Scientist: The binder covers a helix and neighboring loops on histidinol-phosphate aminotransferase from Spirochaetota, a surface mixing aromatic and charged side chains.

The target sequence is MKLKANIASLEAYSPGKTAYGAEKLSSNENPLGPSPKARQAIEAVLGQIHRYPDGASTELRRRLAALWNTVPENLIIGSGSDEVFSLIAAAWLASGENAVSAKQTFSQYRYAVTLFGGTMREANLKEGKYNPEKMAALTDSQTRIVFICNPNNPTGTYLNANELAAFIDLLPKDIIIVIDEAYADFADAPDFPNSKQLLRQYDNIVITRTFSKLYGIAGLRVGYGIGSAEICQGAERASMPFNVNVPAQAAACAALDDAEHRQATLELVRREKDFLYREFTRRGYFFYPTQANFICFNAGKPASELWEFIARRGISIRDLNSFGLPDMVRYTIGRREHNERLLAILDELKHHV

The starting 82-residue minibinder is MSIREMINELYHALFYVRLAKMKLKRRDNDDDDDDDDDDDDDDDDDDDDDDGKAIKALRAAEKIIQEMLEILYAEFDKQQRQ

The predicted pose of the binder on its target:
């Protein structure tokens, strides 16, 4: 038996470092937990899990189409947005073709491209942001997909509406541009791109969103993409049947109805971001201003030492060495008591000469 | 421009000031990176005073930005009390 060369080049999934007994603030999860309406919807369908789900995710697709002022044919529903990236790569990128993204960004783009025999070409960030000119320079006649994470994981930085539109305009029109908006709901900058307007302006983009962050149902694995019918229906052909499970479909639909949970989440993140900004500023830490629910920062120590010191004191954060940012860590913005605990630990480290 | 928007703009300014300061310290450390090798000692001395002056100016800008943030947060916090 011979393993395919592209699969052999993939590293097997390795769980991140484990901090025994630590509060997990490493994966950008919602500190308020899941929507109460989503939880009720899950409970209501537990008696049905011996049955296959709706294979087309019909109700969720209908609800999202209404939300986005579009039609169901313009949607891809996946087992997390991770699957949406894989479906697009499977359908639209042939073996030997390439894709372009940033280097210091979400690793699943490179994973999806490599999985289907493509090559990911990566440009370094510029001042923590995607670099349109360097990325455009990496494109050629075999480029099929460009991935843009906006706000970016792990820096929290973003391209504004004008910058993103100008970037899309730099690219050939036959390239699919995937704009990962997993964190866009947390953005409050007035110049943040308007996704509905982008979808009206460009036929070659796909916006991806998730239920993992704002909606607090990361464990159910449900996300989606919105684009032209051509792109989405092509990607749908690569989908396994029944890819989105029964509780995930029910919970996602109910979460869309839970405005109180969404508002409480956004208010918590905004308030605690302000608190952490003030306290990090006072301490002289370097950090990226963020439109996401996390902060990427440097506290004057190598990231691995910082991670270990914080982990031993009961908080798990994300070491960013694997993102190509070896001096940085990413902290999920939590409840006040956890954010205060983090600061106390960092103050202890500062005095640990 | 709202108080929120002014605060956000100042954090972007602070980011660029701190980024510039880090880049200058990196250049300064490159001048001092050798273990007393004579060939790398003070031949780059022409810009150490200029880099040091630039870092001090950036620290002054940083302090001004921090003071403005404190004023804006005080006003923002006042508006949040009801």
């Amino acid at each position: 038996m011979k393993l395919k060369a592209n699969i052999a080049s993939l590293e097997a999934y390795s769980p991140g470092k484990t901090a025994y007994g630590a509060e997990k603030l490493s994966s950008n999860e919602n500190p308020l937990g899941p929507s109460p309406k989503a939880r009720q919807a899950i409970e209501a369908v537990l008696g049905q899990i011996h049955r296959y789900p709706d294979g087309a995710s019909t109700e969720l697709r209908r609800r999202l189409a209404a939300l986005w002022n579009t039609v169901p044919e313009n949607l891809i529903i996946g087992s997390g947005s991770d699957e949406v990236f894989s479906l697009i790569a499977a359908a639209w990128l042939a073996s030997g073709e390439n894709a372009v993204s940033a280097k210091q960004t979400f690793s699943q783009y490179r994973y999806a491209v490599t999985l289907f025999g493509g090559t990911m070409r990566e440009a370094n960030l510029k001042e923590g942001k995607y670099n349109p000119e360097k990325m455009a320079a990496l494109t050629d006649s075999q480029t099929r997909i460009v991935f843009i994470c906006n706000p970016n994981n792990p820096t929290g930085t973003y391209l504004n509406a004008n910058e993103l539109a100008a970037f899309i305009d730099l690219l050939p029109k036959d390239i699919i541009i995937v704009i990962d908006e997993a964190y866009a709901d947390f953005a409050d900058a007035p110049d943040f791109p308007n996704s509905k307007q982008l979808l009206r302006q460009y036929d070659n983009i796909v916006i991806t969103r998730t239920f993992s962050k704002l909606y607090g149902i990361a464990g159910l694995r449900v996300g989606y993409g919105i684009g032209s019918a051509e792109i989405c229906q092509g990607a749908e052909r690569a989908s396994m049947p029944f890819n989105v499970n029964v509780p995930a479909q029910a919970a996602a639909c109910a979460a869309l109805d839970d405005a109180e949970h969404r508002q409480a989440t956004l208010e918590l993140v905004r308030r605690e971001k302000d608190f952490l900004y003030r306290e990090f500023t006072r301490r002289g830490y370097f950090f990226y201003p963020t439109q996401a629910n996390f902060i990427c920062f440097n506290a004057g120590k190598p990231a691995s030492e910082l991670w270990e010191f914080i982990a031993r004191r009961g908080i798990s954060i994300r070491d960013l060495n694997s993102f190509g940012l070896p001096d940085m860590v990413r902290y999920t913005i939590g409840r006040r008591e956890h954010n205060e605990r983090l600061l106390a630990i960092l103050d202890e480290l500062k005095h640990h000469v | 421009m709202s108080i929120r928007e002014m605060i956000n703009e100042l954090y972007h300014a602070l980011f660029y000031v701190r980024l510039a300061k880090m880049k200058l310290k990196r250049r300064d450390n490159d001048d001092d990176d050798d273990d007393d090798d004579d060939d790398d000692d003070d031949d780059d001395d022409d810009d150490d005073d200029d880099d040091g002056k630039a870092i001090k100016a950036l620290r002054a800008a940083e302090k001004i930005i921090q003071e403005m943030l404190e004023i804006l947060y005080a006003e923002f916090d006042k508006q949040q009390r009801q």

Colleague: Every structure and binding effect here is a model's prediction, not an experimental finding. Residues numbered above 82 are the target's; the rest we discuss are the binder's. Each round modifies the template, the best design so far.

Scientist: What do p.Arg4Asp and p.Tyr73Arg do?

Colleague: Arg4, on the binder's first helix, forms a salt bridge with target Asp274 but sits near like-charged Arg270. Tyr73, on the second, rests against Asp274 and Arg278. The pair scores far below the template, with no reliable placement. Arg73 may repel Arg278.

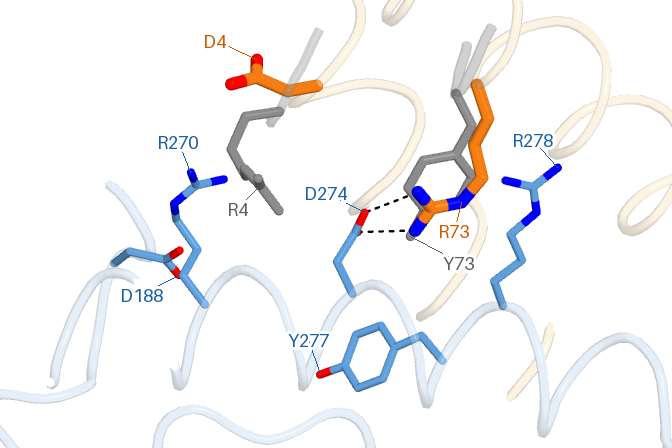
Substitutions p.Tyr73Arg and p.Arg4Asp, with old side chains gray, new ones orange, and target residues including Arg270, Asp274 and Arg278 blue. In every panel, a dashed line is a polar contact in that particular model; the text follows the consensus of the predictions, so the two can differ.

Scientist: And p.Leu19His, p.Tyr73Leu and p.Asp77Gln?

Colleague: First-helix Leu19 touches Glu127 and Phe286, Tyr73 meets Asp274 and Arg278, and second-helix Asp77 pairs with Arg278. The calculation strongly disfavors these substitutions and leaves the binder's position uncertain. Losing both a hydrophobic contact and a salt bridge could explain it.

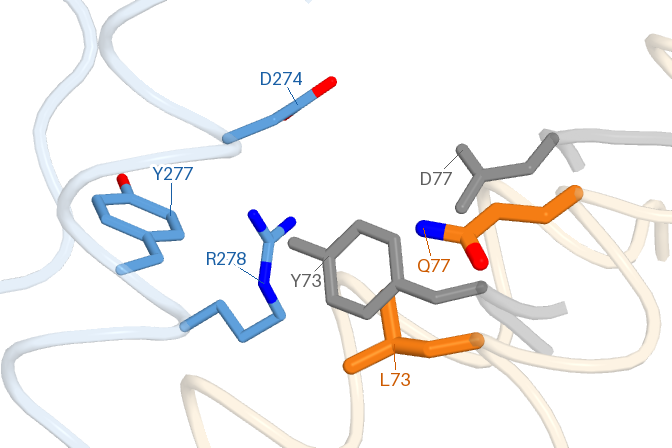
Substitutions p.Tyr73Leu and p.Asp77Gln beside target Asp274, Tyr277 and Arg278.

Scientist: What about p.Arg4Glu, p.Tyr73Phe and p.Asp77Glu?

Colleague: Arg4 pairs with Asp274, Asp77 with Arg278, and Tyr73 touches both partners. Binding is predicted to weaken greatly, and no trustworthy contacts emerge. Two substitutions are conservative, making the charge reversal near Asp274 a suspect, though it isn't isolated.

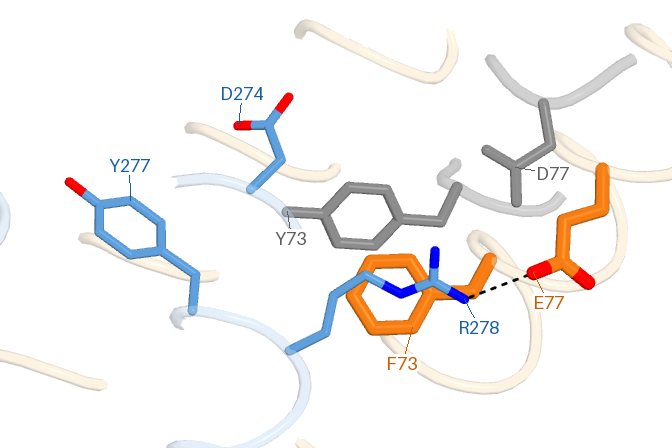
Substitutions p.Tyr73Phe and p.Asp77Glu with target Asp274, Tyr277 and Arg278.

Scientist: How do p.Glu5Lys and p.Tyr11Trp fare?

Colleague: In the first helix, Glu5 grazes Pro190, while Tyr11 lies against Tyr277 and Phe287. This variant scores far below the template and cannot be placed confidently. Tryptophan may fit that aromatic patch poorly.

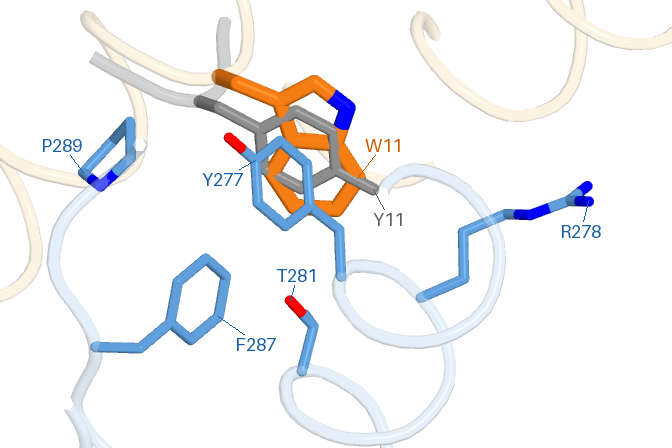
Substitution p.Tyr11Trp among target Tyr277, Thr281 and Phe287.

Scientist: Suppose the round combines p.Arg4His, p.Leu14Asn and p.Asp77Met?

Colleague: Arg4 and Asp77 bridge to Asp274 and Arg278, and first-helix Leu14 covers Thr281. The combination is predicted to impair binding severely, leaving the arrangement unclear. Giving up both charges while making a hydrophobic contact polar probably costs too much.

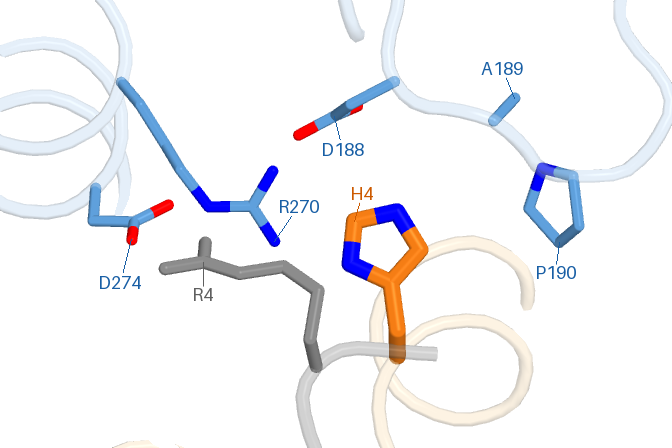
Substitution p.Arg4His near target Pro190, Arg270 and Asp274.

Scientist: What happens with p.Tyr11Leu and p.Phe15Arg?

Colleague: Tyr11 meets Tyr277 and Phe287; a turn along, Phe15 nestles against Phe286, Tyr288 and Pro289. The pair is heavily disfavored by the calculation, with no dependable pose. It removes two rings and may force a charge onto a largely nonpolar surface.

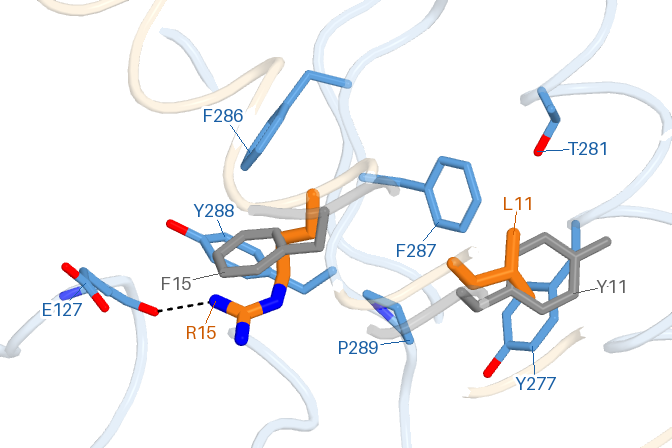
Substitutions p.Phe15Arg and p.Tyr11Leu with target Tyr277, Phe286, Phe287 and Tyr288.

Scientist: And p.Lys21Met with p.Tyr73Leu?

Colleague: First-helix Lys21 has no lasting target contact, and Tyr73 touches Asp274 and Arg278. This scores above the template and replaces it. Leu73 keeps the Arg278 contact, perhaps suiting that side chain's hydrocarbon stem, while Met21 has no steady partner. The contacts don't clearly explain the gain, but leucine at 73 now seems an unlikely sole cause of round two's result.

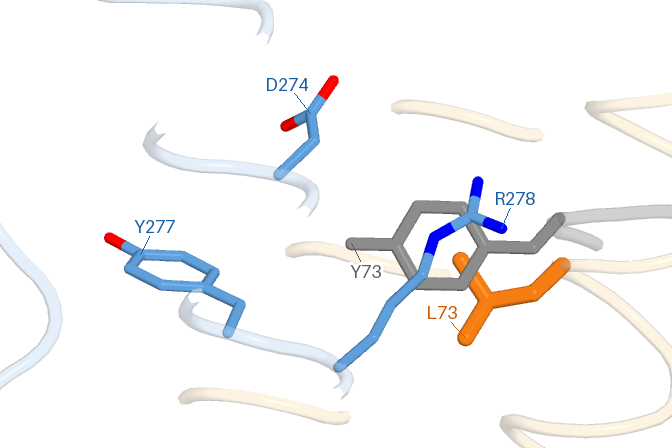
Substitution p.Tyr73Leu beside target Asp274, Tyr277 and Arg278.

Scientist: What of p.His12Phe, p.Leu14Met and p.Phe15Val?

Colleague: First-helix His12 touches Pro289, Leu14 touches Thr281, and Phe15 meets Phe286, Tyr288 and Pro289. The set is predicted to weaken binding sharply, with no reliable placement. All the replacements are hydrophobic, so shape probably matters too.

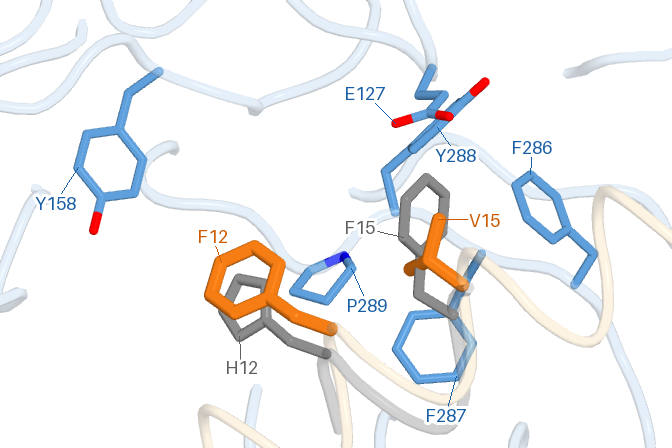
Substitutions p.Phe15Val and p.His12Phe near target Phe286, Tyr288 and Pro289.

Scientist: How about p.Leu14Arg and p.Asp77Ile?

Colleague: Leu14 rests on Thr281, and Asp77 pairs with Arg278. The calculation strongly disfavors the variant, whose pose is uncertain. Isoleucine cannot keep the salt bridge, and arginine may be unwelcome beside the target helix's own arginines.

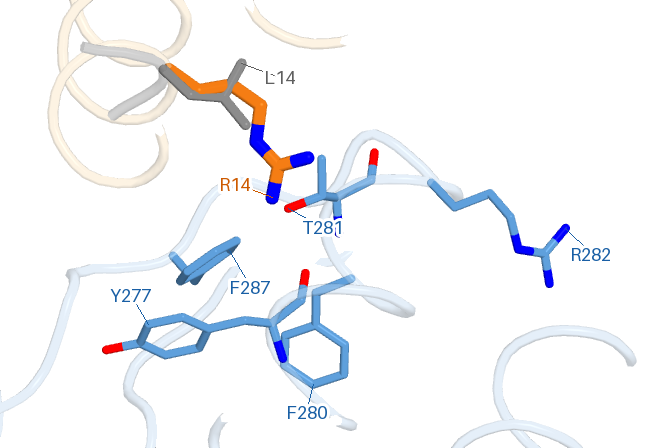
Substitution p.Leu14Arg, laid onto the template's pose, with target Tyr277, Thr281 and Arg282.

Scientist: What follows from p.Tyr11Phe, p.Phe15Tyr and p.Leu73Ser?

Colleague: Here Tyr11 contacts Tyr277, Phe15 contacts Phe286, Tyr288 and Pro289, and Leu73 contacts Arg278. The result scores far below the template, without a dependable interface. Either aromatic hydroxyl change could matter, as could serine's poorer packing.

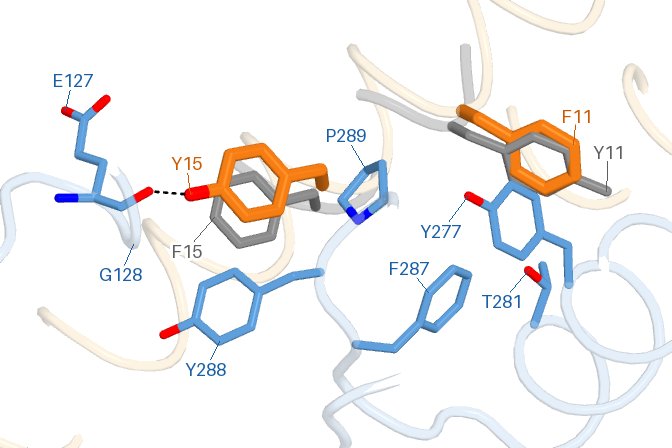
Substitutions p.Phe15Tyr and p.Tyr11Phe among target Tyr277, Phe287, Tyr288 and Pro289.

Scientist: And p.Tyr11Gly with p.Arg18Lys?

Colleague: Tyr11 leans on Tyr277. First-helix Arg18 hydrogen-bonds to the backbone of Thr281 and Tyr285 and lies against Gly284 and Phe286. These substitutions are predicted to impair binding greatly, and the pose is unresolved. Glycine may loosen the helix besides removing a ring, and lysine probably cannot reproduce arginine's spread of hydrogen bonds.

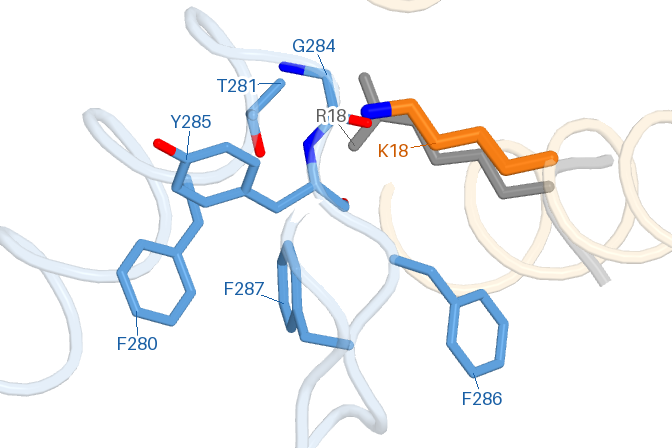
Substitution p.Arg18Lys, laid onto the template's pose, with target Thr281, Gly284, Tyr285 and Phe286.

Scientist: What about p.Phe15Ala, p.Leu19Tyr and p.Arg26Met?

Colleague: Phe15 meets Phe286, Tyr288 and Pro289, Leu19 touches Glu127 and Phe286, and Arg26, further along that helix, pairs with Asp327. The calculation favors the trio, which becomes the template. Ala15 touches Pro289, Tyr19 rests on Phe286, and Met26 lies against Asp327. Elsewhere, Arg18 gains packing against Thr281 and Met22 against Asn298, while Arg4 loses its salt bridge. Shifting the ring from 15 to 19 may let the helix settle differently, but no single substitution can take credit.

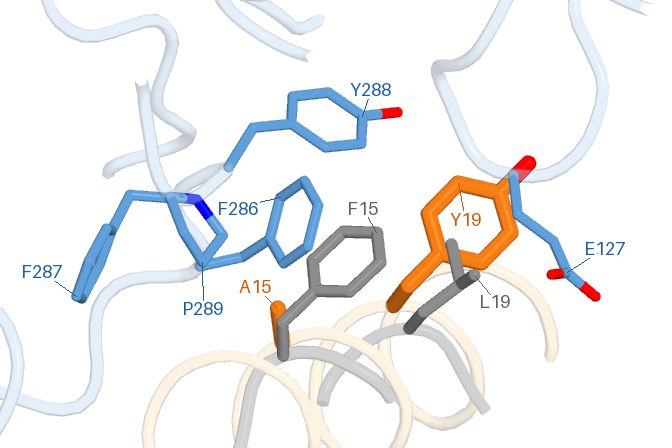
Substitutions p.Phe15Ala and p.Leu19Tyr with target Glu127, Phe286 and Pro289.

Scientist: How do p.Tyr16Lys and p.Asp34Pro fare?

Colleague: First-helix Tyr16 lies against Glu127, and loop residue Asp34 has no regular target partner. The pair is predicted to strengthen binding, and both carry forward. Lys16 forms a salt bridge with Glu127, while Pro34 stays unengaged. Charge pairing is a plausible reason, although proline could contribute by stiffening the loop.

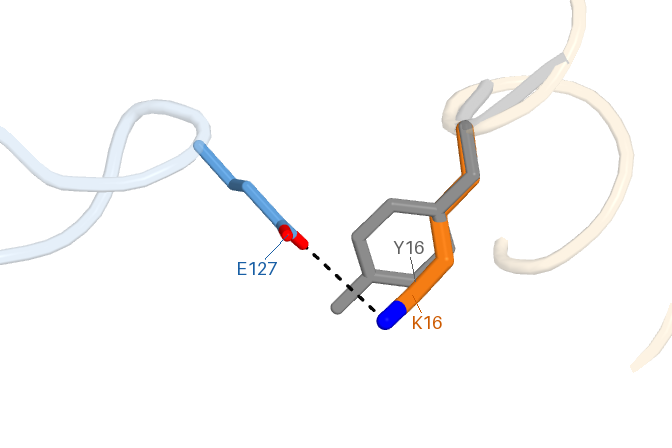
Substitution p.Tyr16Lys beside target Glu127.

Scientist: And p.Asp35Ser with p.Phe76Trp?

Colleague: Loop residue Asp35 makes no persistent contact, and second-helix Phe76 only brushes Arg278. The variant scores about level with the template, which stays. Ser35 remains unengaged and Trp76 just skims Arg278, so both positions seem peripheral.

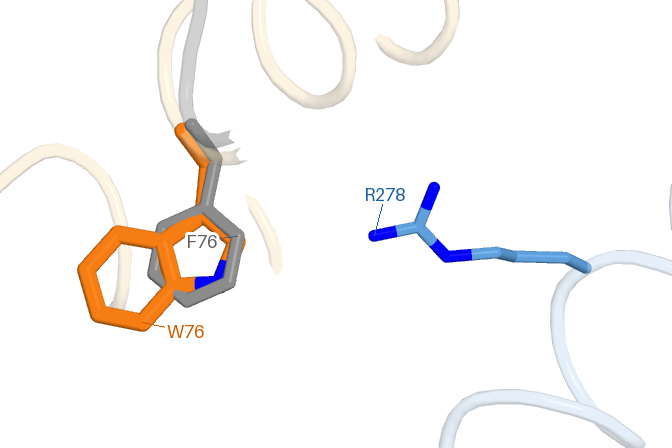
Substitution p.Phe76Trp near target Arg278.

Scientist: What do p.Leu14Ser and p.Arg18Asn do?

Colleague: Leu14 covers Thr281; Arg18 bonds to the Thr281 and Tyr285 backbone and contacts Thr281, Gly284 and Phe286. Predicted binding weakens greatly. Ser14 has no steady contact, Asn18 retains only Phe286, and Tyr11 loses Phe287. The shorter side chains probably cannot span the gap.

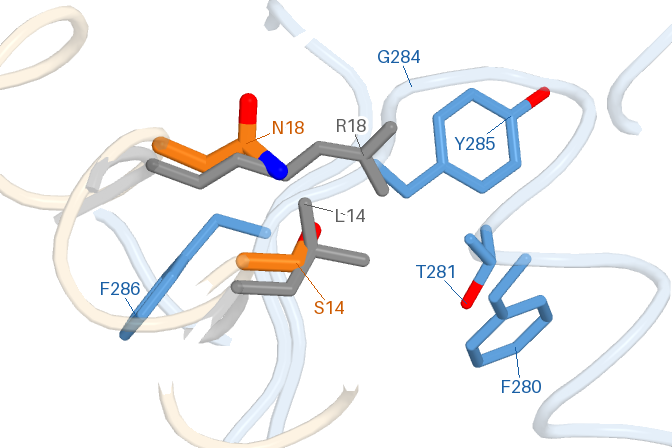
Substitutions p.Arg18Asn and p.Leu14Ser with target Thr281, Gly284, Tyr285 and Phe286.

Scientist: Which design comes out best?

Colleague: The template from round thirteen, which scores far above the start and has a confidently predicted interface. It carries p.Phe15Ala, p.Tyr16Lys, p.Leu19Tyr, p.Lys21Met, p.Arg26Met, p.Asp34Pro and p.Tyr73Leu.

Its sequence is MSIREMINELYHALAKVRYAMMKLKMRDNDDDDPDDDDDDDDDDDDDDDDDGKAIKALRAAEKIIQEMLEILLAEFDKQQRQ

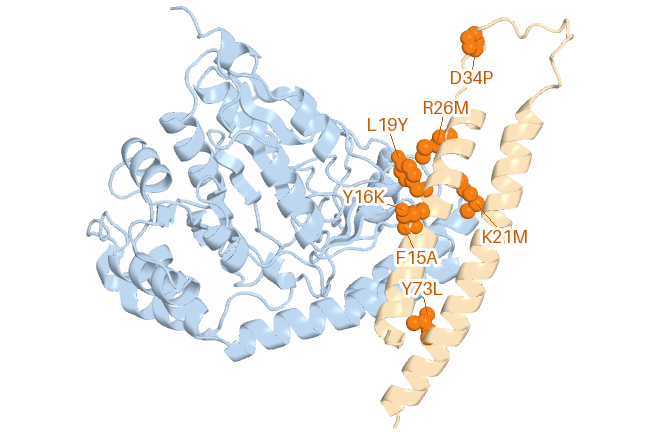
The whole final complex, with the target pale blue, the binder pale orange, and side chains differing from the start as orange spheres.

Scientist: So what does this target want from a binder?

Colleague: The predictions favor a first helix carrying most of the interface: tyrosine at 11 against Tyr277 and Phe287, leucine at 14 on Thr281, and arginine at 18 reaching the target backbone. His12 and a small residue at 15 meet Pro289, in combination with an aromatic at 19 on Phe286. Flexible methionines extend the contact, 22 over Phe286, Asn298 and Met328, and 26 against Asp327. Complementary charges flank this core, Lys16 with Glu127 and Asp77 with Arg278, which Leu73 also touches.

Because the substitutions come in groups, individual preferences remain inferences. The calculation disfavors combinations that replace Tyr11, Leu14, Arg18 or Asp77, put an acid at 4, or put arginine at 15 or 73.